Substitutions in a nanobody directed at a DUF6876 protein

The target is a DUF6876 domain-containing protein from Bacteroidota: MRNANHYFGSHNGSENFYCHKPSLILYTDGVKELAEGCSAYWLIDLIISHQCHRDINLERFQVWDLKRVQDNVFTILATDGNHNEVTSQEIPFSDFPYDLATVWLVDGCLMLPSEY

The starting nanobody, numbered sequentially along its chain, is: QVQLVESGGGLVQAGGSLRLSCAASGSTSNILVTGWYRQAPGKQRELVAAIFVRGGTHYADSVKGRFTISRGNAKNTVYLQMNSLSVEDTAVYYCAARLRGNELARLRPEEFDYWGQGTQVTVSS

Folding the sequences together gives this model.
């Protein structure tokens, strides 16, 4: 299994923060490089879109796991950092190049786990 | 449009603690990030800590684990709790605010729109 975090894991902190203007959610250099390198800004947008649901938005710490199920079919799972499911979604088609990716949303900032 | 007033500075012994406050007034609803910077004599202003509008925080490596930035919900006040102080922390500490506007939110001094006048922190051994 190819984990995207292994290829972007050299990000130990961030010098820049990027603002998604409508939501004011920020993301780090590592998240930006993952999104650009994997053509995966849709993943950032998907995570942000879920924040419109009050139950999800109230979780200050969210772990978002993208996992390939088969071929181009993926699932995404959000947990609260204590392994409790917050939400999940099937992704019926994506050309995401890896089998796994994990992004954290911490107090309104998207980051790679290595950047925490 | 935004005014920032720092308080809480002073003289403290090494190993001690101080809490700085930054009171913001005026048109504060457009603030994207509030930061604490410090400047020692002969040096450039350097980032200490920042807090973003949604609550995320960022710290300089030199203060990580010792300093905590936070926001008071009842007023437009940002705090910097400084623990385990050493003589190297002696500086004028400035509160700064950056407004929304750009996609890129670098935490460099020139990117901040409003600045306080500063509060002196002196750590004696």
């Amino acid at each position: 299994m190819r984990n995207a975090n292994h290829y972007f894991g050299s990000h130990n902190g961030s010098e820049n923060f990027y603002c998604h203007k409508p939501s004011l959610i920020l993301y780090t250099d590592g998240v930006k490089e993952l999104a650009e390198g994997c053509s995966a800004y849709w993943l950032i947008d998907l995570i942000i879109s879920h924040q419109c649901h009050r139950d999800i938005n109230l979780e200050r710490f969210q772990v978002w796991d993208l996992k390939r199920v088969q071929d181009n079919v993926f699932t995404i799972l959000a947990t609260d950092g204590n392994h409790n499911e917050v939400t999940s979604q099937e992704i019926p088609f994506s050309d995401f190049p890896y089998d796994l990716a994990t992004v954290w949303l911490v107090d309104g900032c998207l980051m790679l786990p290595s950047e925490y | 449009q935004v005014q920032l007033v720092e308080s809480g500075g002073g003289l403290v012994q090494a190993g001690g603690s101080l809490r700085l406050s930054c009171a913001a007034s005026g048109s504060t609803s457009n603030i994207l990030v509030t930061g604490w910077y410090r400047q020692a004599p002969g040096k450039q202003r350097e980032l200490v800590a920042a807090i973003f509008v949604r609550g995320g925080t960022h710290y300089a490596d030199s203060v990580k684990g010792r300093f905590t930035i936070s926001r008071g919900n009842a007023k437009n006040t940002v705090y910097l709790q400084m623990n385990s102080l050493s003589v190297e922390d002696t500086a004028v500490y400035y509160c700064a605010a950056r407004l929304r506007g750009n996609e890129l939110a670098r935490l460099r001094p020139e990117e901040f729109d409003y600045w306080g006048q500063g509060t002196q922190v002196t750590v004696s051994s």

All structures here are computed, and every effect on binding is a prediction drawn from them, not a measurement.

Relative to the starting design, changing alanine 105 to valine in CDR3 makes the nanobody a far better predicted binder. Both residues form a backbone hydrogen bond with target Phe17 and rest against it. The branched valine probably fills this hydrophobic site more fully, and binder Glu103 also gains a contact with target Tyr18. This variant becomes the parent, the best design so far and the base for further substitutions.

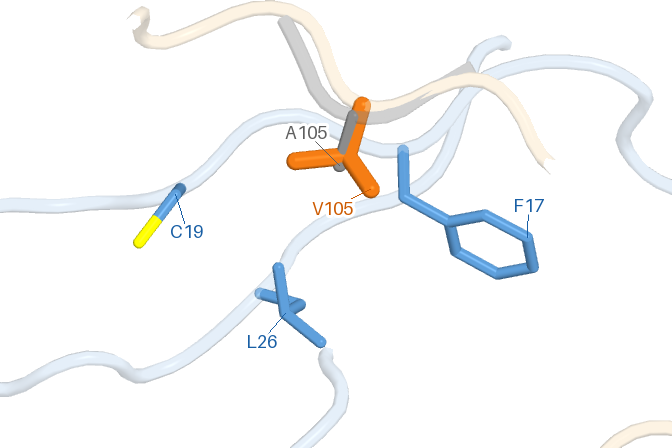
Alanine 105 (gray) to valine (orange), with target Phe17, Cys19 and Leu26 in blue. In every panel, a dashed line is a polar contact in that particular model; the discussion ignores those that don't recur across predictions.

For glutamate 103 to glycine, also in CDR3, the predicted binding outlook is strongly negative. The backbone hydrogen bond to target Cys19 survives, but the packing against target Tyr18 and a hydrogen bond to target Tyr27 disappear. The side chain evidently matters, and glycine may also loosen the loop. The parent keeps Glu103.

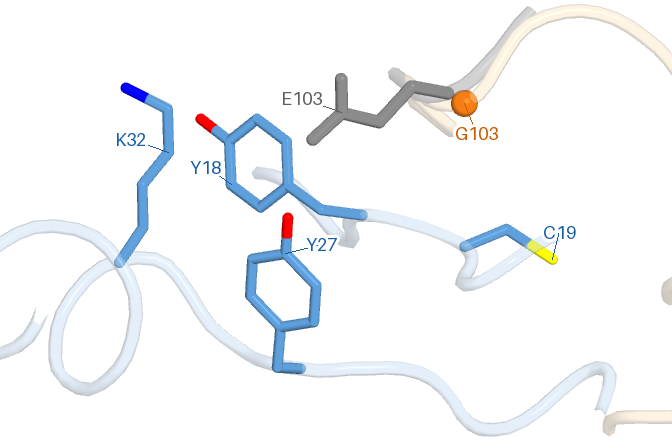
Glutamate 103 to glycine, with target Tyr18, Cys19, Tyr27 and Lys32.

With glycine 55 changed to aspartate in CDR2, the nanobody is expected to rank alongside the parent. Either residue only grazes target Asp107. Binder Arg54 loses its contact with target Leu24, apparently at little net cost. The substitution is not carried forward.

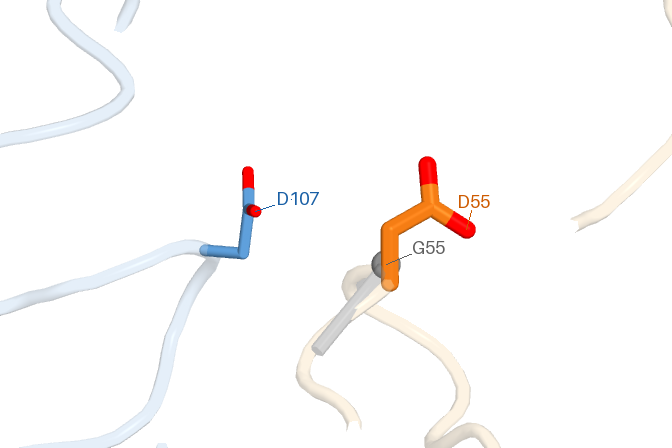
Glycine 55 to aspartate, beside target Asp107.

Taken alone, the glycine 55 to lysine variant is predicted to bind less tightly than the parent. Lysine lies against target Asp107, but despite their opposite charges no salt bridge appears. The added contact does not explain the loss, though confining a long, flexible side chain may cost more than it returns. Gly55 stays.

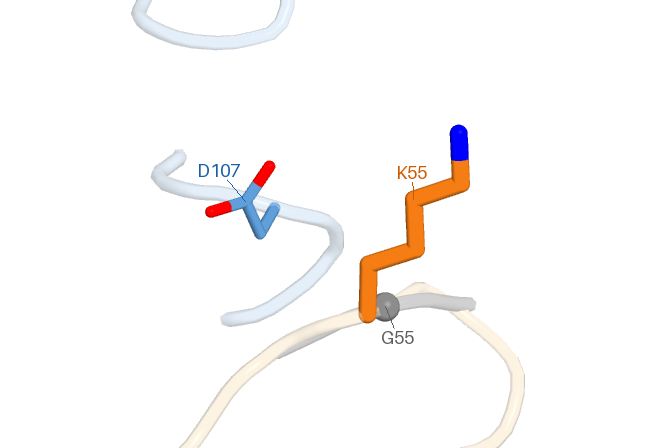
Glycine 55 to lysine, beside target Asp107.

A nanobody carrying arginine 106 to tyrosine in CDR3 falls far short of the parent in computed binding. Arginine forms a hydrogen bond with target Asn16, which a rigid aromatic side chain may be unable to reproduce. The variant cannot be placed reliably on the target, so this explanation is tentative. Arg106 is retained.

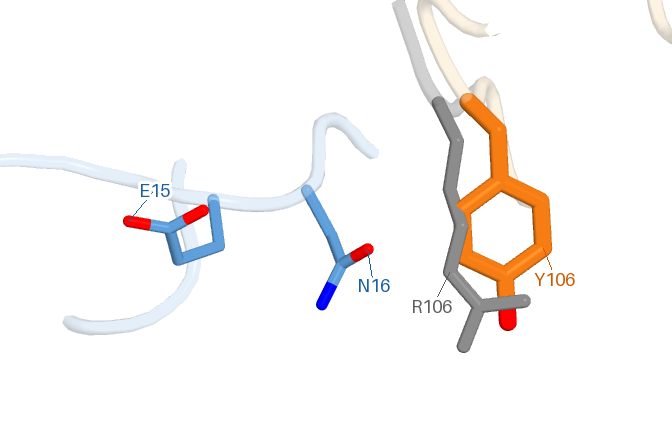
Arginine 106 to tyrosine, with target Glu15 and Asn16.

If we change arginine 54 to serine in CDR2, the prediction is much looser binding. On the target, the arginine hydrogen-bonds to Asn57 and the backbone of Ser23 while lying along Leu24, Ile25 and Gly108. Serine is presumably too short to span these partners, although the variant yields no dependable complex to inspect. The parent is unchanged.

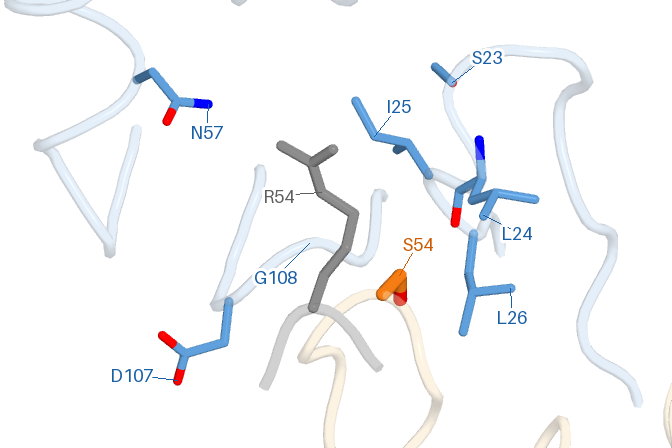
Arginine 54 to serine, with target residues including Ser23, Leu24, Ile25, Asn57 and Gly108.

Compared with the parent, glycine 55 to phenylalanine makes the nanobody a far poorer predicted binder. Its position on the target becomes uncertain, leaving no new contacts to interpret. With aspartate tolerated, lysine worse and phenylalanine much worse, a reasonable inference is that this part of CDR2 has little room for a large side chain. Glycine again stays.

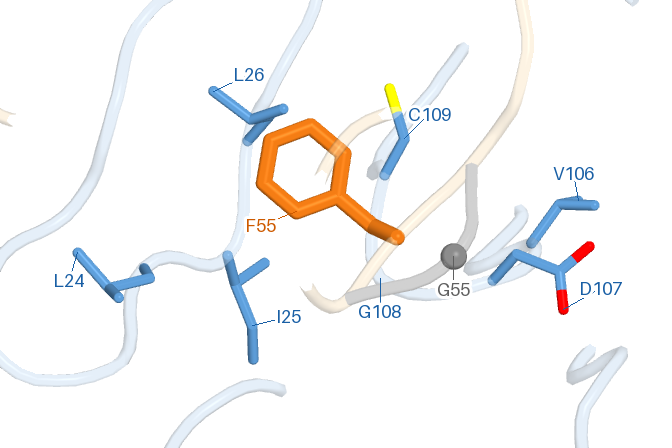
Glycine 55 to phenylalanine, laid onto the parent's pose, with target Leu24 to Leu26 and Val106 to Cys109.

For arginine 100 to isoleucine in CDR3, the computed binding outlook is positive. Both side chains contact target Leu24, so the gain involves no new partner. A compact hydrocarbon probably suits that leucine better than a flexible side chain whose charge needs water or a polar partner. The variant becomes the parent, carrying Ile100 with Val105.

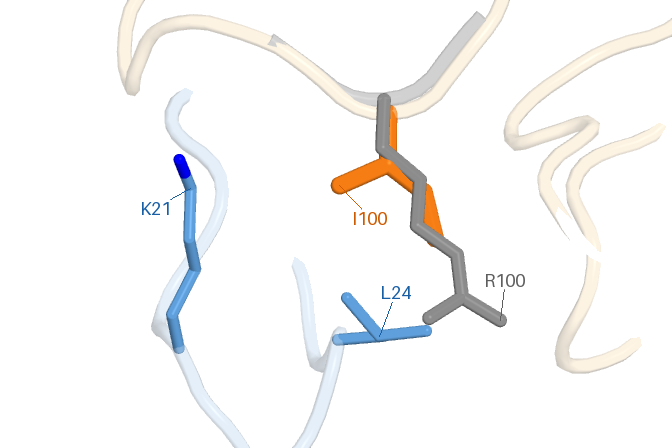
Arginine 100 to isoleucine, with target Lys21 and Leu24.

With histidine 58 changed to tyrosine in CDR2, the nanobody ranks level with the parent in predicted binding. Histidine sits against target Phe17, whereas tyrosine only brushes that residue and target Ser14. The lighter contact brings no evident penalty, suggesting that this position contributes modestly. His58 remains.

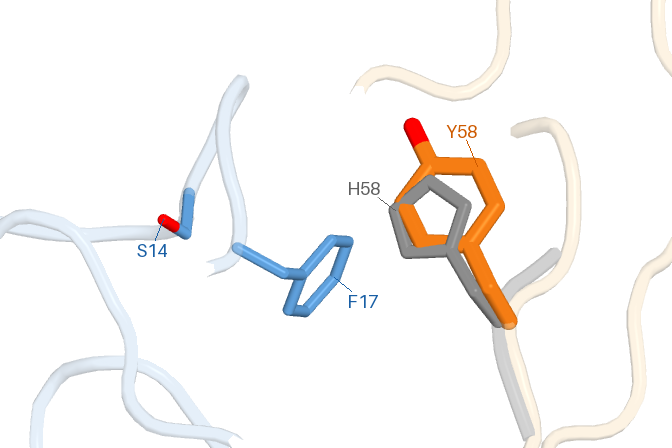
Histidine 58 to tyrosine, with target Ser14 and Phe17.

On its own, arginine 54 to glutamate is expected to leave the nanobody much less tightly bound than the parent. Glutamate keeps the contact with target Gly108 and forms a salt bridge and a backbone hydrogen bond with target Arg60. However, the links to target Ser23, Leu24, Ile25 and Asn57 are all lost. A new ion pair seems a poor exchange for that network, and Arg54 is kept.

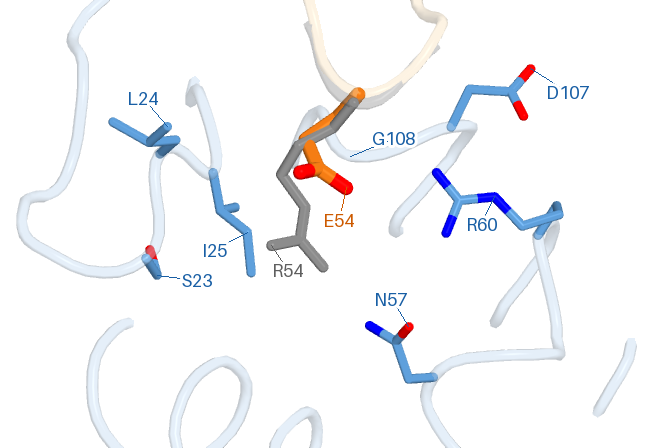
Arginine 54 to glutamate, with target residues including Ser23, Leu24, Asn57, Arg60 and Gly108.

The variant carrying valine 105 to proline greatly underperforms the parent in modeled binding. Proline lacks an amide hydrogen and restricts the backbone, so it may disrupt the main-chain pairing that both alanine and valine make with target Phe17. This reasoning rests on general chemistry, since no trustworthy bound arrangement emerges. Val105 stays.

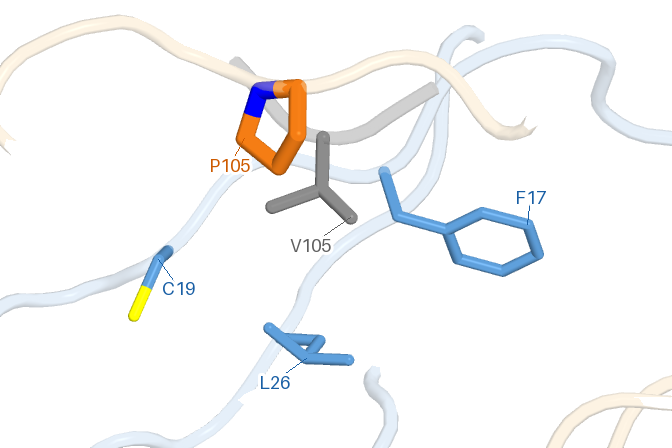
Valine 105 to proline, with target Phe17, Cys19 and Leu26.

If we change phenylalanine 52 to tyrosine in CDR2, we can expect looser binding. Phenylalanine contacts both Phe17 and Leu26 of the target, while tyrosine keeps only Leu26. Binder Leu107 also parts from Phe17. The added hydroxyl may be hard to accommodate in this nonpolar cluster, and the substitution is set aside.

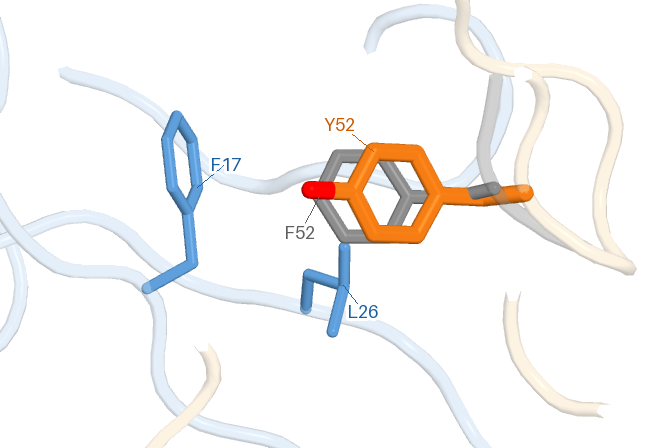
Phenylalanine 52 to tyrosine, with target Phe17 and Leu26.

Relative to the parent, glutamate 103 to arginine gives a roughly equivalent predicted binder. Arginine preserves the packing against target Tyr18 and the hydrogen bonds to target Cys19 and Tyr27, and adds one to target Tyr41 without clear benefit. Read with the glycine variant, this suggests that length and hydrogen bonding matter more here than the sign of the charge. Glu103 is retained.

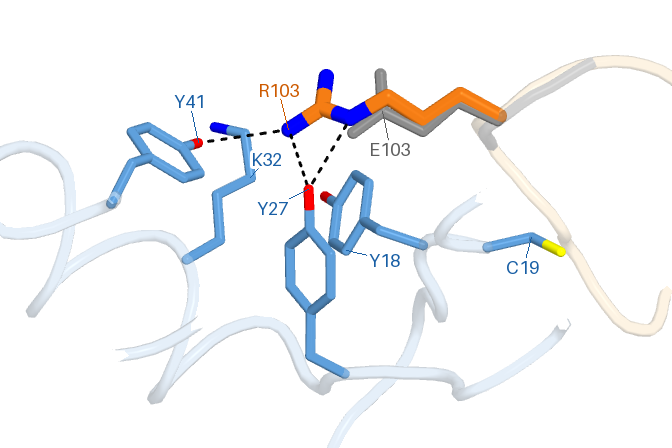
Glutamate 103 to arginine, with target Tyr18, Cys19, Tyr27, Lys32 and Tyr41.

For glycine 56 to phenylalanine in CDR2, the modeled outlook for binding is favorable. The backbone hydrogen bond to target Asp107 persists, and the new side chain settles against target Phe17, Asp107, Cys109 and Met111. Covering this largely hydrophobic patch appears to outweigh the loss of binder Leu107's contact with Phe17. The contrast with position 55 shows how differently adjacent glycines can respond to the same ring. This variant becomes the parent.

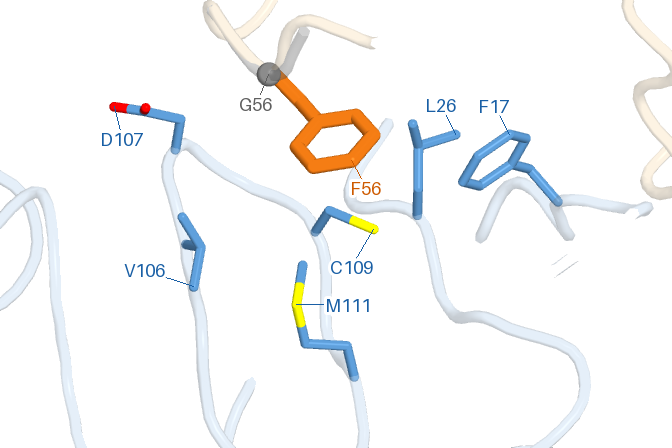
Glycine 56 to phenylalanine, with target residues including Phe17, Asp107, Cys109 and Met111.

With asparagine 102 changed to aspartate in CDR3, the nanobody is predicted to bind about as well as the parent. Asparagine makes only glancing contact with target Cys19 and Lys21, and aspartate with Lys21 alone. The new charge forms no salt bridge with the lysine, which may be why it adds nothing. Asn102 stays.

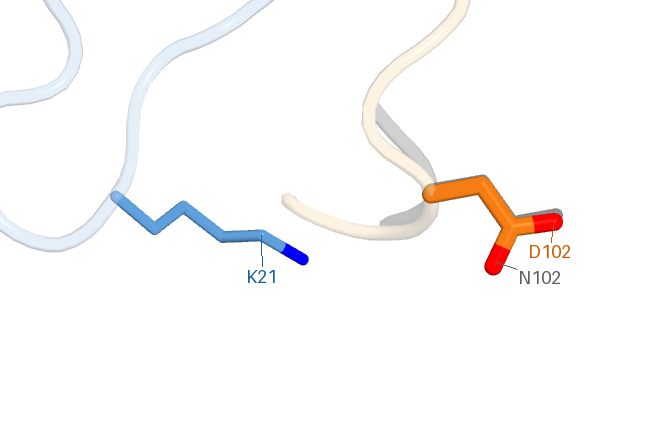
Asparagine 102 to aspartate, beside target Lys21.

The best design of the series combines alanine 105 to valine, arginine 100 to isoleucine and glycine 56 to phenylalanine. It is predicted to bind far better than the starting nanobody, and its interface is modeled with confidence.

Its sequence is: QVQLVESGGGLVQAGGSLRLSCAASGSTSNILVTGWYRQAPGKQRELVAAIFVRGFTHYADSVKGRFTISRGNAKNTVYLQMNSLSVEDTAVYYCAARLIGNELVRLRPEEFDYWGQGTQVTVSS

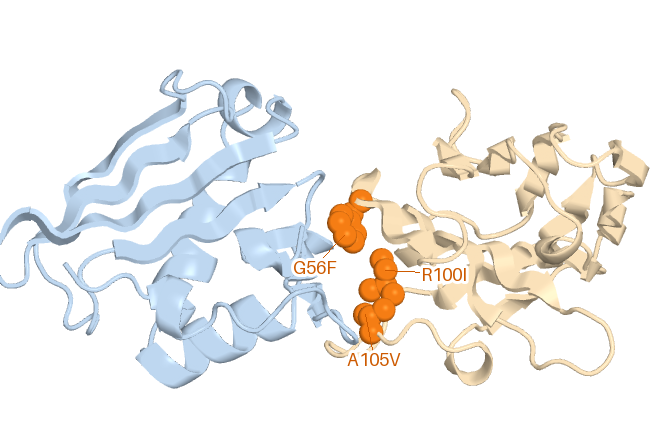
The final complex, with the target in pale blue, the nanobody in pale orange and the side chains of binder Phe56, Ile100 and Val105 as orange spheres.

For this target, the predictions favor a binder that surrounds Phe17 and covers Leu24 with mostly nonpolar side chains. Around target Phe17, they prefer valine to alanine at binder position 105, phenylalanine to tyrosine at 52, and phenylalanine at 56, where it also reaches target Cys109 and Met111. Against target Leu24, they prefer isoleucine at binder position 100, alongside Val53. Backbone hydrogen bonds from binder positions 56, 103 and 105 accompany this packing.

The favored polar contacts come from long binder side chains: arginine at 54 and 106, and glutamate or arginine at 103. Positions 58 and 102 tolerate the substitutions tried but gain nothing from them. The predictions argue against large residues at 55, proline at 105, tyrosine at 52 or 106, removing the side chain at 103, and replacing Arg54 with a short or acidic residue.